Mutating a nanobody against a fungal ribosomal protein/NADH dehydrogenase domain-containing protein

Target sequence: MASALRKALPAAVREIRILACQTSEQSAGARNFIQKAYLDVKKANPDLPIMFREAQGTPARAFVRLERGVERQVSLSGAADSAEVEKRIASILPS

Starting nanobody, numbered sequentially along the chain: QVQLQESGGGLVQPGGSLRLSCAASGTIISKIVIGWYRQAPGKERELVASIFSYDLTNYAESVEGRFTISRDNVKNTLYLQMNSLKPEDTAMYYCRDDDTGSWGQGTQVTVSS

Predicted starting complex, target first:
Amino acid sequence: MASALRKALPAAVREIRILACQTSEQSAGARNFIQKAYLDVKKANPDLPIMFREAQGTPARAFVRLERGVERQVSLSGAADSAEVEKRIASILPS
Amino acid sequence: QVQLQESGGGLVQPGGSLRLSCAASGTIISKIVIGWYRQAPGKERELVASIFSYDLTNYAESVEGRFTISRDNVKNTLYLQMNSLKPEDTAMYYCRDDDTGSWGQGTQVTVSS
């Protein structure tokens, strides 16, 4: 089954921002997403900024910015791999 | 105002190597997602490789093992080392600041058989 994120995302999605720690186990899934999925997600969504920011000592988290100033967030802390991260981010996308 | 200037393209035989450079200003490349894209004649622009704030990288399957993305944070310059070049790698190569969407002007790579 194709990943929930490795396709054209709804036009309302304006930005995805991921906070993750370089070394912590709780951020391992977020780092795995970067290594395994980023290229495919970006290929499907070339004009969507997908930002990655270091957050040493802070639990991993994703933010999705939508139209009209709306922002949603979801914890990525403890996600084992990219598949789980992708599922969590997809859970906060508009239908 | 991000400015990106590519260099290092050229004509090379199959199996050869080239090193592309992208000098950046108006951004700090160690803090953003920055990468290389390419566009062959008649094809869509495709992402080749990306590098992230703490040196995580991602590569297109077609170039993995042959290309290496890197950067020099002191010179604020992004690189693409291209080895074992194939005719299929012939394209205009662009660097892009993926956080802002800013593009460079491109540098042509031609691999002739």
């Amino acid at each position: 089954m194709a990943s929930a994120l490795r396709k054209a995302l709804p036009a309302a999605v304006r930005e995805i921002r991921i906070l993750a720690c370089q070394t912590s186990e709780q951020s391992a899934g977020a780092r795995n997403f970067i290594q395994k999925a980023y290229l495919d997600v970006k290929k499907a969504n070339p004009d969507l900024p997908i930002m990655f920011r270091e957050a040493q000592g802070t639990p991993a988290r994703a933010f999705v910015r939508l139209e009209r100033g709306v922002e949603r967030q979801v914890s990525l802390s403890g996600a084992a791999d990219s598949a789980e991260v992708e599922k969590r981010i997809a859970s906060i996308l508009p239908s | 105002q991000v400015q990106l200037q590519e260099s290092g393209g050229g004509l090379v035989q199959p199996g050869g190597s080239l090193r592309l450079s992208c000098a950046a200003s108006g951004t700090i490349i160690s803090k953003i997602v920055i990468g290389w894209y390419r566009q062959a004649p008649g094809k869509e622009r495709e992402l080749v490789a990306s590098i992230f704030s703490y040196d995580l990288t991602n590569y297109a399957e077609s170039v993995e093992g042959r290309f290496t993305i890197s950067r020099d944070n002191v010179k604020n310059t992004l690189y693409l080392q291209m080895n074992s070049l194939k005719p299929e790698d012939t394209a205009m190569y662009y660097c892009r600041d993926d956080d802002t969407g800013s593009w460079g002007q491109g540098t042509q790579v031609t691999v002739s058989s």

None of these binders was made or tested, and all structures and binding effects are predictions.

The first design changed nanobody aspartate 98 to lysine in CDR3. Asp98 had hydrogen-bonded to target Tyr38 and rested against Lys42. The variant was predicted to bind far less favorably than the starting baseline. It had no reliable pose, but a positive charge beside target Lys42 was plausibly repelled.

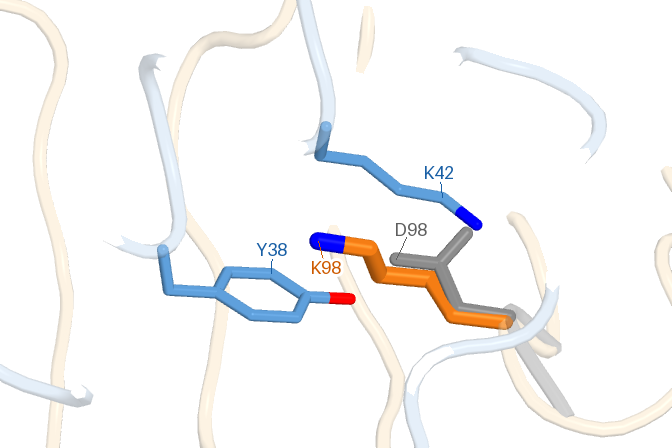
Aspartate 98 to lysine, laid onto the baseline pose near target Tyr38 and Lys42, with the old side chain gray, the new one orange and target residues blue. Each close-up shows one of several predicted models, with close polar atoms joined by dashes; a bond that most other predictions lack is treated as absent in the text.

The next design combined aspartate 98 to threonine with aspartate 99 to serine. Nanobody Asp99 had touched target Met51 and formed a salt bridge with Arg53. The pair was predicted to reduce affinity. The pose was uncertain, though both mutations removed negative charges facing basic target residues.

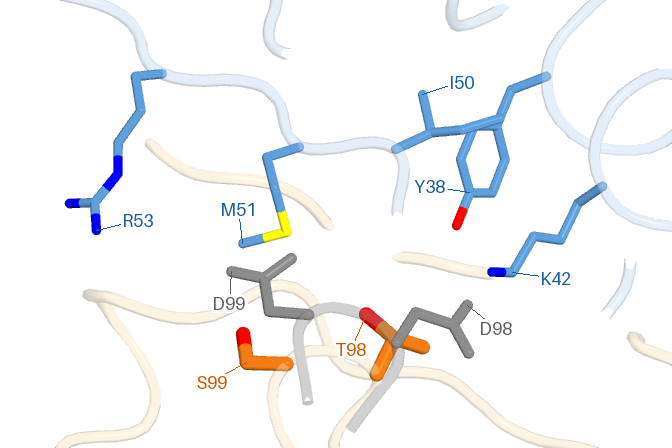
Aspartate 98 to threonine and aspartate 99 to serine, near target Tyr38, Lys42, Met51 and Arg53.

The same positions, facing target Lys42 and Arg53, were then changed by aspartate 98 to tryptophan and aspartate 99 to asparagine. The computed call was strongly unfavorable. No dependable pose emerged, so lost charge and added bulk remained only possible causes.

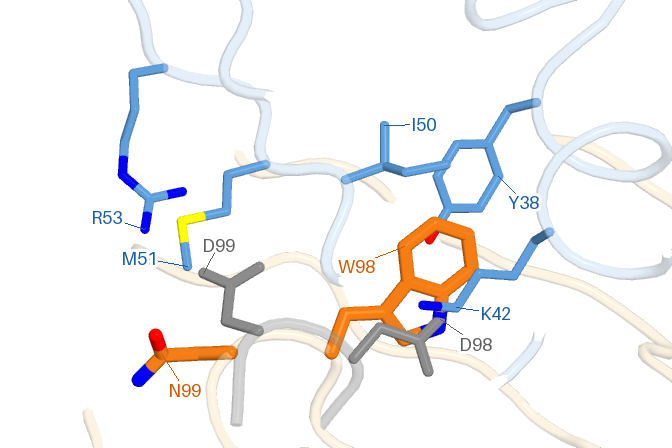
Aspartate 98 to tryptophan and aspartate 99 to asparagine, laid onto the baseline pose near target Tyr38, Lys42 and Arg53.

Another design paired aspartate 98 to glutamate with asparagine 58 to glycine. In CDR2, Asn58 had hydrogen-bonded to the target's helical backbone at Ile34 and Gln35 and touched Leu39. The pair helped predicted binding and became the baseline. Nanobody Glu98 formed a salt bridge with target Lys42, Gly58 only grazed target Leu39, and Val33 gained contact with target Met51. Longer reach at 98 or less crowding at 58 could have been responsible.

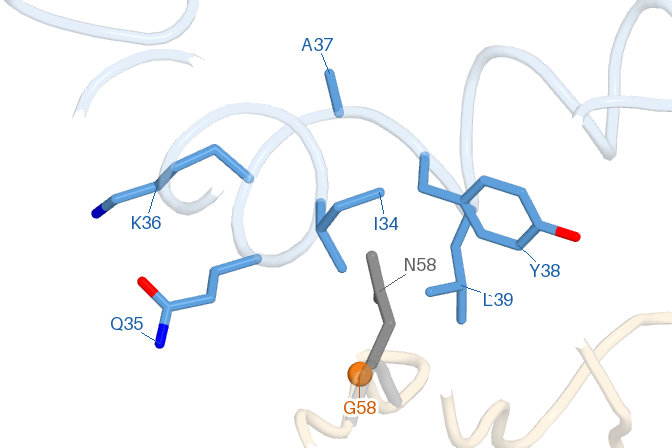
Asparagine 58 to glycine, beside target Ile34, Gln35 and Leu39.

Threonine 57 to valine was tried with arginine 96 to proline. Nanobody Thr57 had brushed target Gln35, while Arg96, although near the target's like-charged Lys42, had formed a salt bridge with Asp47 and a hydrogen bond to the Pro46 backbone. The variant was predicted to bind much less favorably than the baseline, and it had no trustworthy pose. Proline could make neither bond and may have distorted CDR3, but the mutations were not separated.

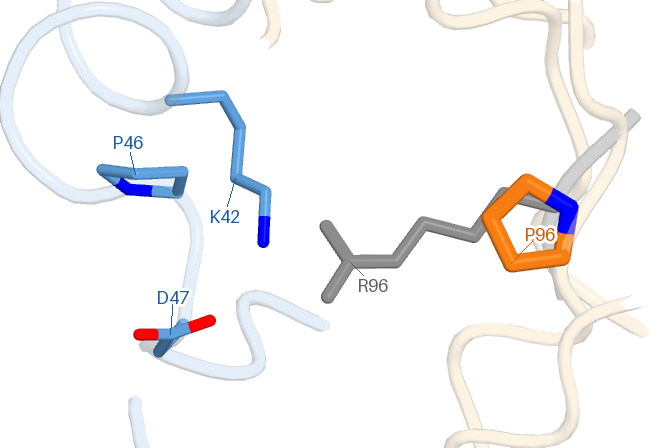
Arginine 96 to proline, near target Lys42, Pro46 and Asp47.

Valine 33 to phenylalanine altered a CDR1 residue that had lain against target Met51. This was predicted to reduce affinity sharply. The ring met target Tyr38 and Phe52, and nanobody Ser53 gained a hydrogen bond to target Glu54. However, nanobody Ser50 and Phe52 lost target Tyr38, and Arg96 lost its bond to target Pro46, suggesting that the ring pushed the surrounding interface out of place.

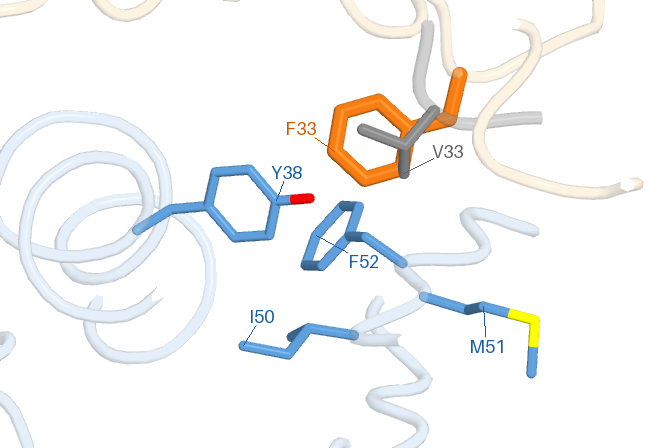
Valine 33 to phenylalanine, among target Tyr38, Met51 and Phe52.

Tyrosine 54 to phenylalanine removed a hydroxyl from a CDR2 ring that had touched target Gln22, Phe52 and Glu54. The computed call was favorable, and this became the baseline. The ring kept those contacts and added target Ala20, Cys21 and Arg31, perhaps settling deeper without a polar group to bury.

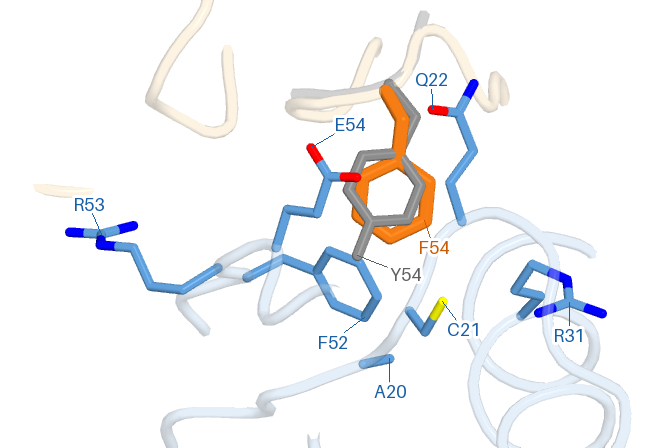
Tyrosine 54 to phenylalanine, among target Ala20, Cys21, Gln22, Arg31, Phe52 and Glu54.

Tyrosine 59 to aspartate changed a CDR2 residue that had only skimmed target Leu39. It neither helped nor hurt predicted binding, and the baseline stayed. Aspartate was just as distant, suggesting a peripheral position.

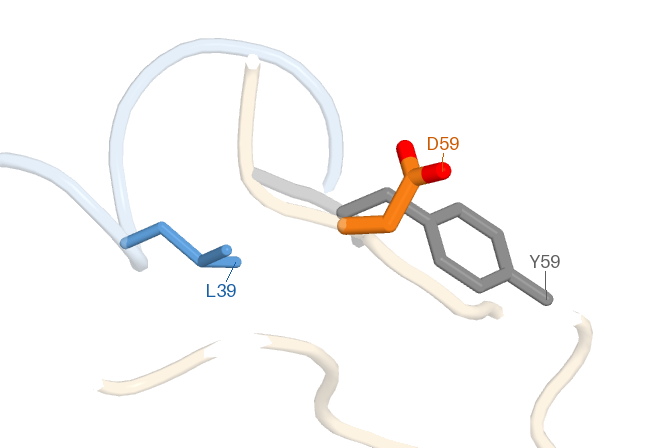
Tyrosine 59 to aspartate, near target Leu39.

Aspartate 99 to tyrosine replaced the nanobody's partner for target Met51 and Arg53. The variant was predicted to bind less favorably than the baseline. Tyrosine still touched Met51 but lost the Arg53 salt bridge, so the charge was probably what mattered.

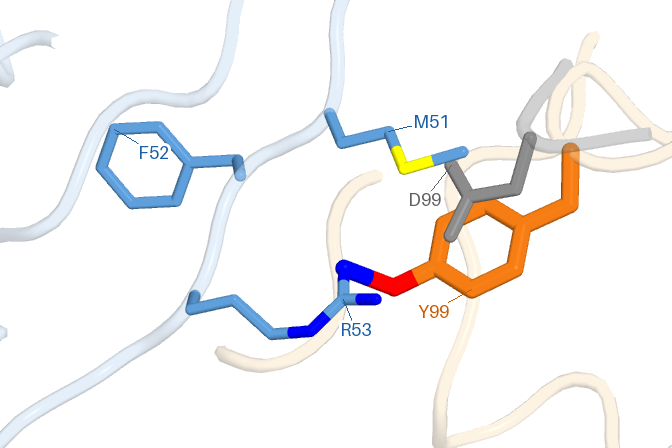
Aspartate 99 to tyrosine, near target Met51 and Arg53.

Glutamate 98 to threonine changed the residue paired with target Lys42. A large drop in affinity was predicted. Threonine hydrogen-bonded to target Tyr38 and, through backbone, to Lys42, while nanobody Asp99 took over the Lys42 salt bridge and reached target Ile50 and Pro49. Nanobody Leu47 and Arg96 moved away from Lys42, and Arg96 lost its bond to target Pro46. The rearrangement apparently could not make up for the missing acid.

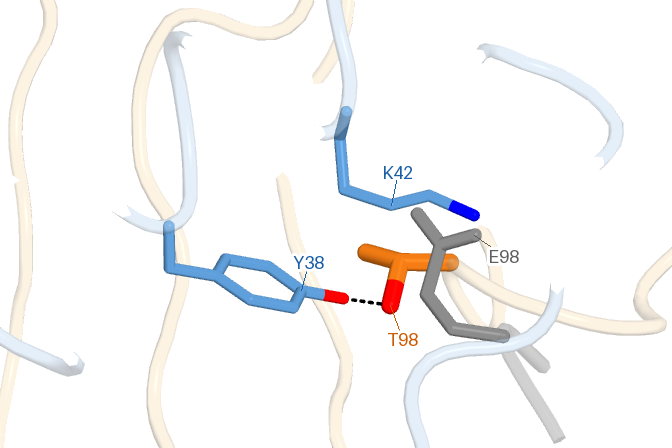
Glutamate 98 to threonine, near target Tyr38 and Lys42.

Valine 33 to threonine altered a nanobody residue that, in this baseline, rested on target Tyr38. The computed call was unfavorable. Threonine made only faint contact with target Tyr38, Ile50 and Phe52, although nanobody Ser53 gained a hydrogen bond to the target's Phe52 backbone. As threonine and valine are similar in size, a hydroxyl probably suited this nonpolar patch poorly.

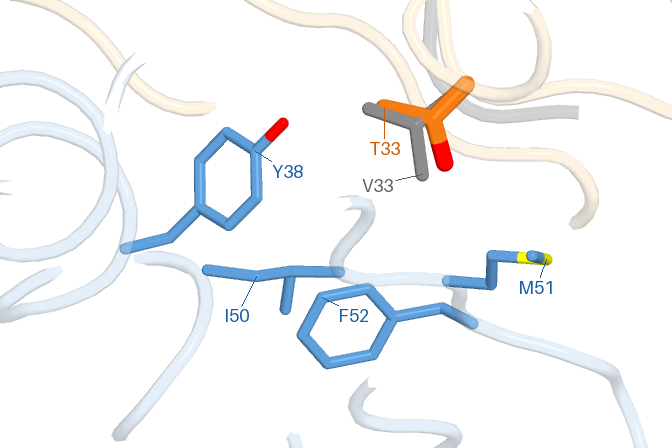
Valine 33 to threonine, near target Tyr38, Ile50 and Phe52.

Glycine 58 to phenylalanine added a ring where the nanobody had hardly touched target Leu39. It hurt predicted binding greatly. The pose was unreliable, but there may have been too little room beside the target helix.

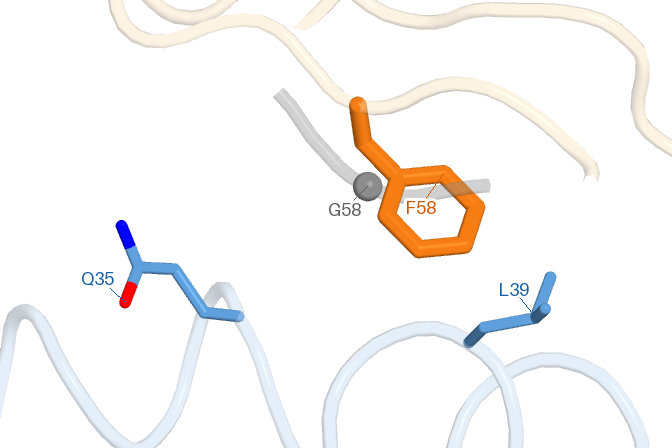
Glycine 58 to phenylalanine, near target Gln35 and Leu39.

Serine 50 to tyrosine was combined with tyrosine 59 to phenylalanine. Nanobody Ser50 had touched target Tyr38, and Tyr59 had grazed target Leu39. The variant was predicted to bind about as favorably as the baseline and was not kept. Nanobody Tyr50 contacted target Tyr38 and Leu39 and hydrogen-bonded to the Ile34 backbone, while Phe59 stayed peripheral. The contacts did not explain the lack of gain.

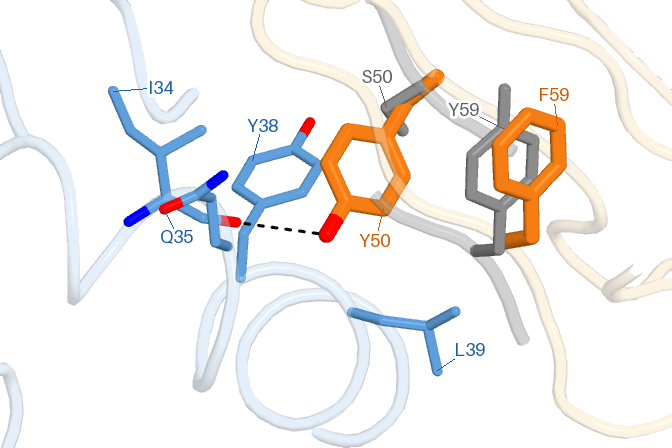
Serine 50 to tyrosine and tyrosine 59 to phenylalanine, near target Ile34, Tyr38 and Leu39.

Serine 53 to alanine changed a CDR2 residue lying loosely over the target strand at Phe52, Arg53 and Glu54. It was predicted to enhance affinity and became the baseline. Nanobody Ala53 and Leu56 both settled against target Phe52, and nanobody Lys31 gained a backbone hydrogen bond to target Arg53. Dropping the hydroxyl likely let the loops sit closer.

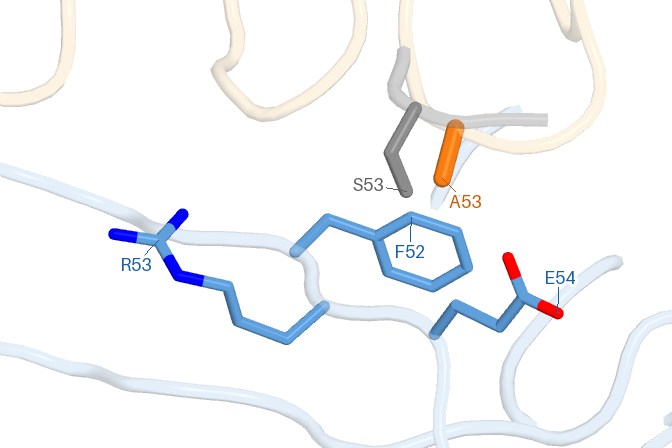
Serine 53 to alanine, beside target Phe52, Arg53 and Glu54.

Phenylalanine 52 to serine was paired with glycine 58 to glutamine. The nanobody's Phe52 had nestled against target Ile34, Tyr38 and Phe52, while Gly58 had skimmed target Leu39. The computed call was strongly unfavorable. Serine scarcely reached target Ile34 and Phe52, and nanobody Val33 lost target Met51. Glutamine lay along the target helix and hydrogen-bonded to the Ile34 backbone. The lost ring, the added bulk at 58, or both could have been at fault.

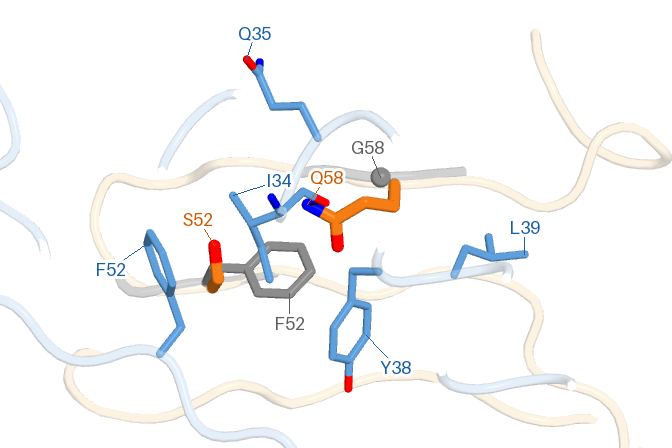
Phenylalanine 52 to serine and glycine 58 to glutamine, near target Ile34, Gln35, Tyr38, Leu39 and Phe52.

Glycine 58 to asparagine restored the starting residue where glycine had just brushed target Leu39. This hurt predicted binding. The hydrogen bonds to the target backbone at Ile34 and Gln35 returned, and nanobody Leu47 gained contact with target Tyr38, but Val33 lost it. Glycine was thus favored in its own right, perhaps because a close fit mattered more than those bonds.

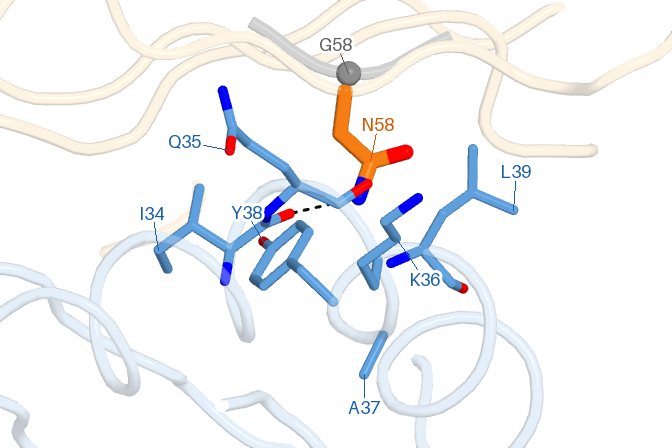
Glycine 58 to asparagine, beside target Ile34, Gln35, Tyr38 and Leu39.

Tyrosine 59 to histidine was tried with glycine 101 to leucine. Nanobody Tyr59 had grazed target Leu39, and Gly101 in CDR3 had made no lasting contact. The variant was predicted to bind more favorably and became the baseline. His59 remained peripheral, while Leu101 lay against target Asp47 and Pro49. That added packing was the likelier cause, although neither mutation was tried alone.

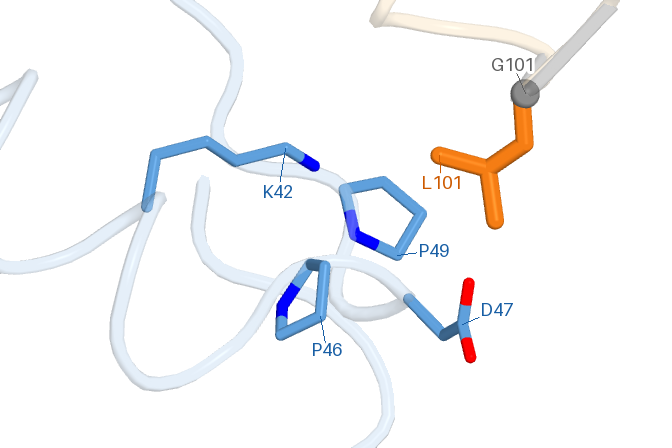
Glycine 101 to leucine, near target Asp47 and Pro49.

This was the best design overall, with a confidently modelled interface and predicted binding far better than at the start. It carried Ala53, Phe54, Gly58, His59, Glu98 and Leu101.

Final nanobody: QVQLQESGGGLVQPGGSLRLSCAASGTIISKIVIGWYRQAPGKERELVASIFAFDLTGHAESVEGRFTISRDNVKNTLYLQMNSLKPEDTAMYYCRDEDTLSWGQGTQVTVSS

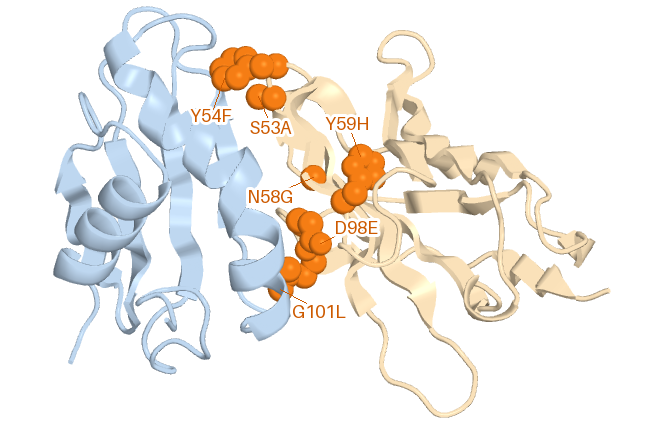
The whole final complex, with the target pale blue, the nanobody pale orange and the changed side chains as orange spheres.

The predictions favored nonpolar side chains of the right size over the target's Ile34, Tyr38, Met51 and Phe52 and their neighbors. On the nanobody, that meant valine at 33, alanine at 53 and phenylalanine at 54, alongside the retained Phe52 and Leu56, with glycine at 58 next to the target helix. They also favored matched charges in CDR3: Glu98 for target Lys42, Asp99 for target Arg53 and, less directly shown, Arg96 for target Asp47. Leucine at 101 probably helped by extending the interface to target Pro49, while position 59 tolerated varied residues.

The predictions argued against removing or reversing the CDR3 negative charges, adding bulk at 33 or 58, and placing hydroxyls at 33, 53 or 54. Extra hydrogen bonds did not reliably improve predicted binding, especially when they came at the expense of existing packing or salt bridges.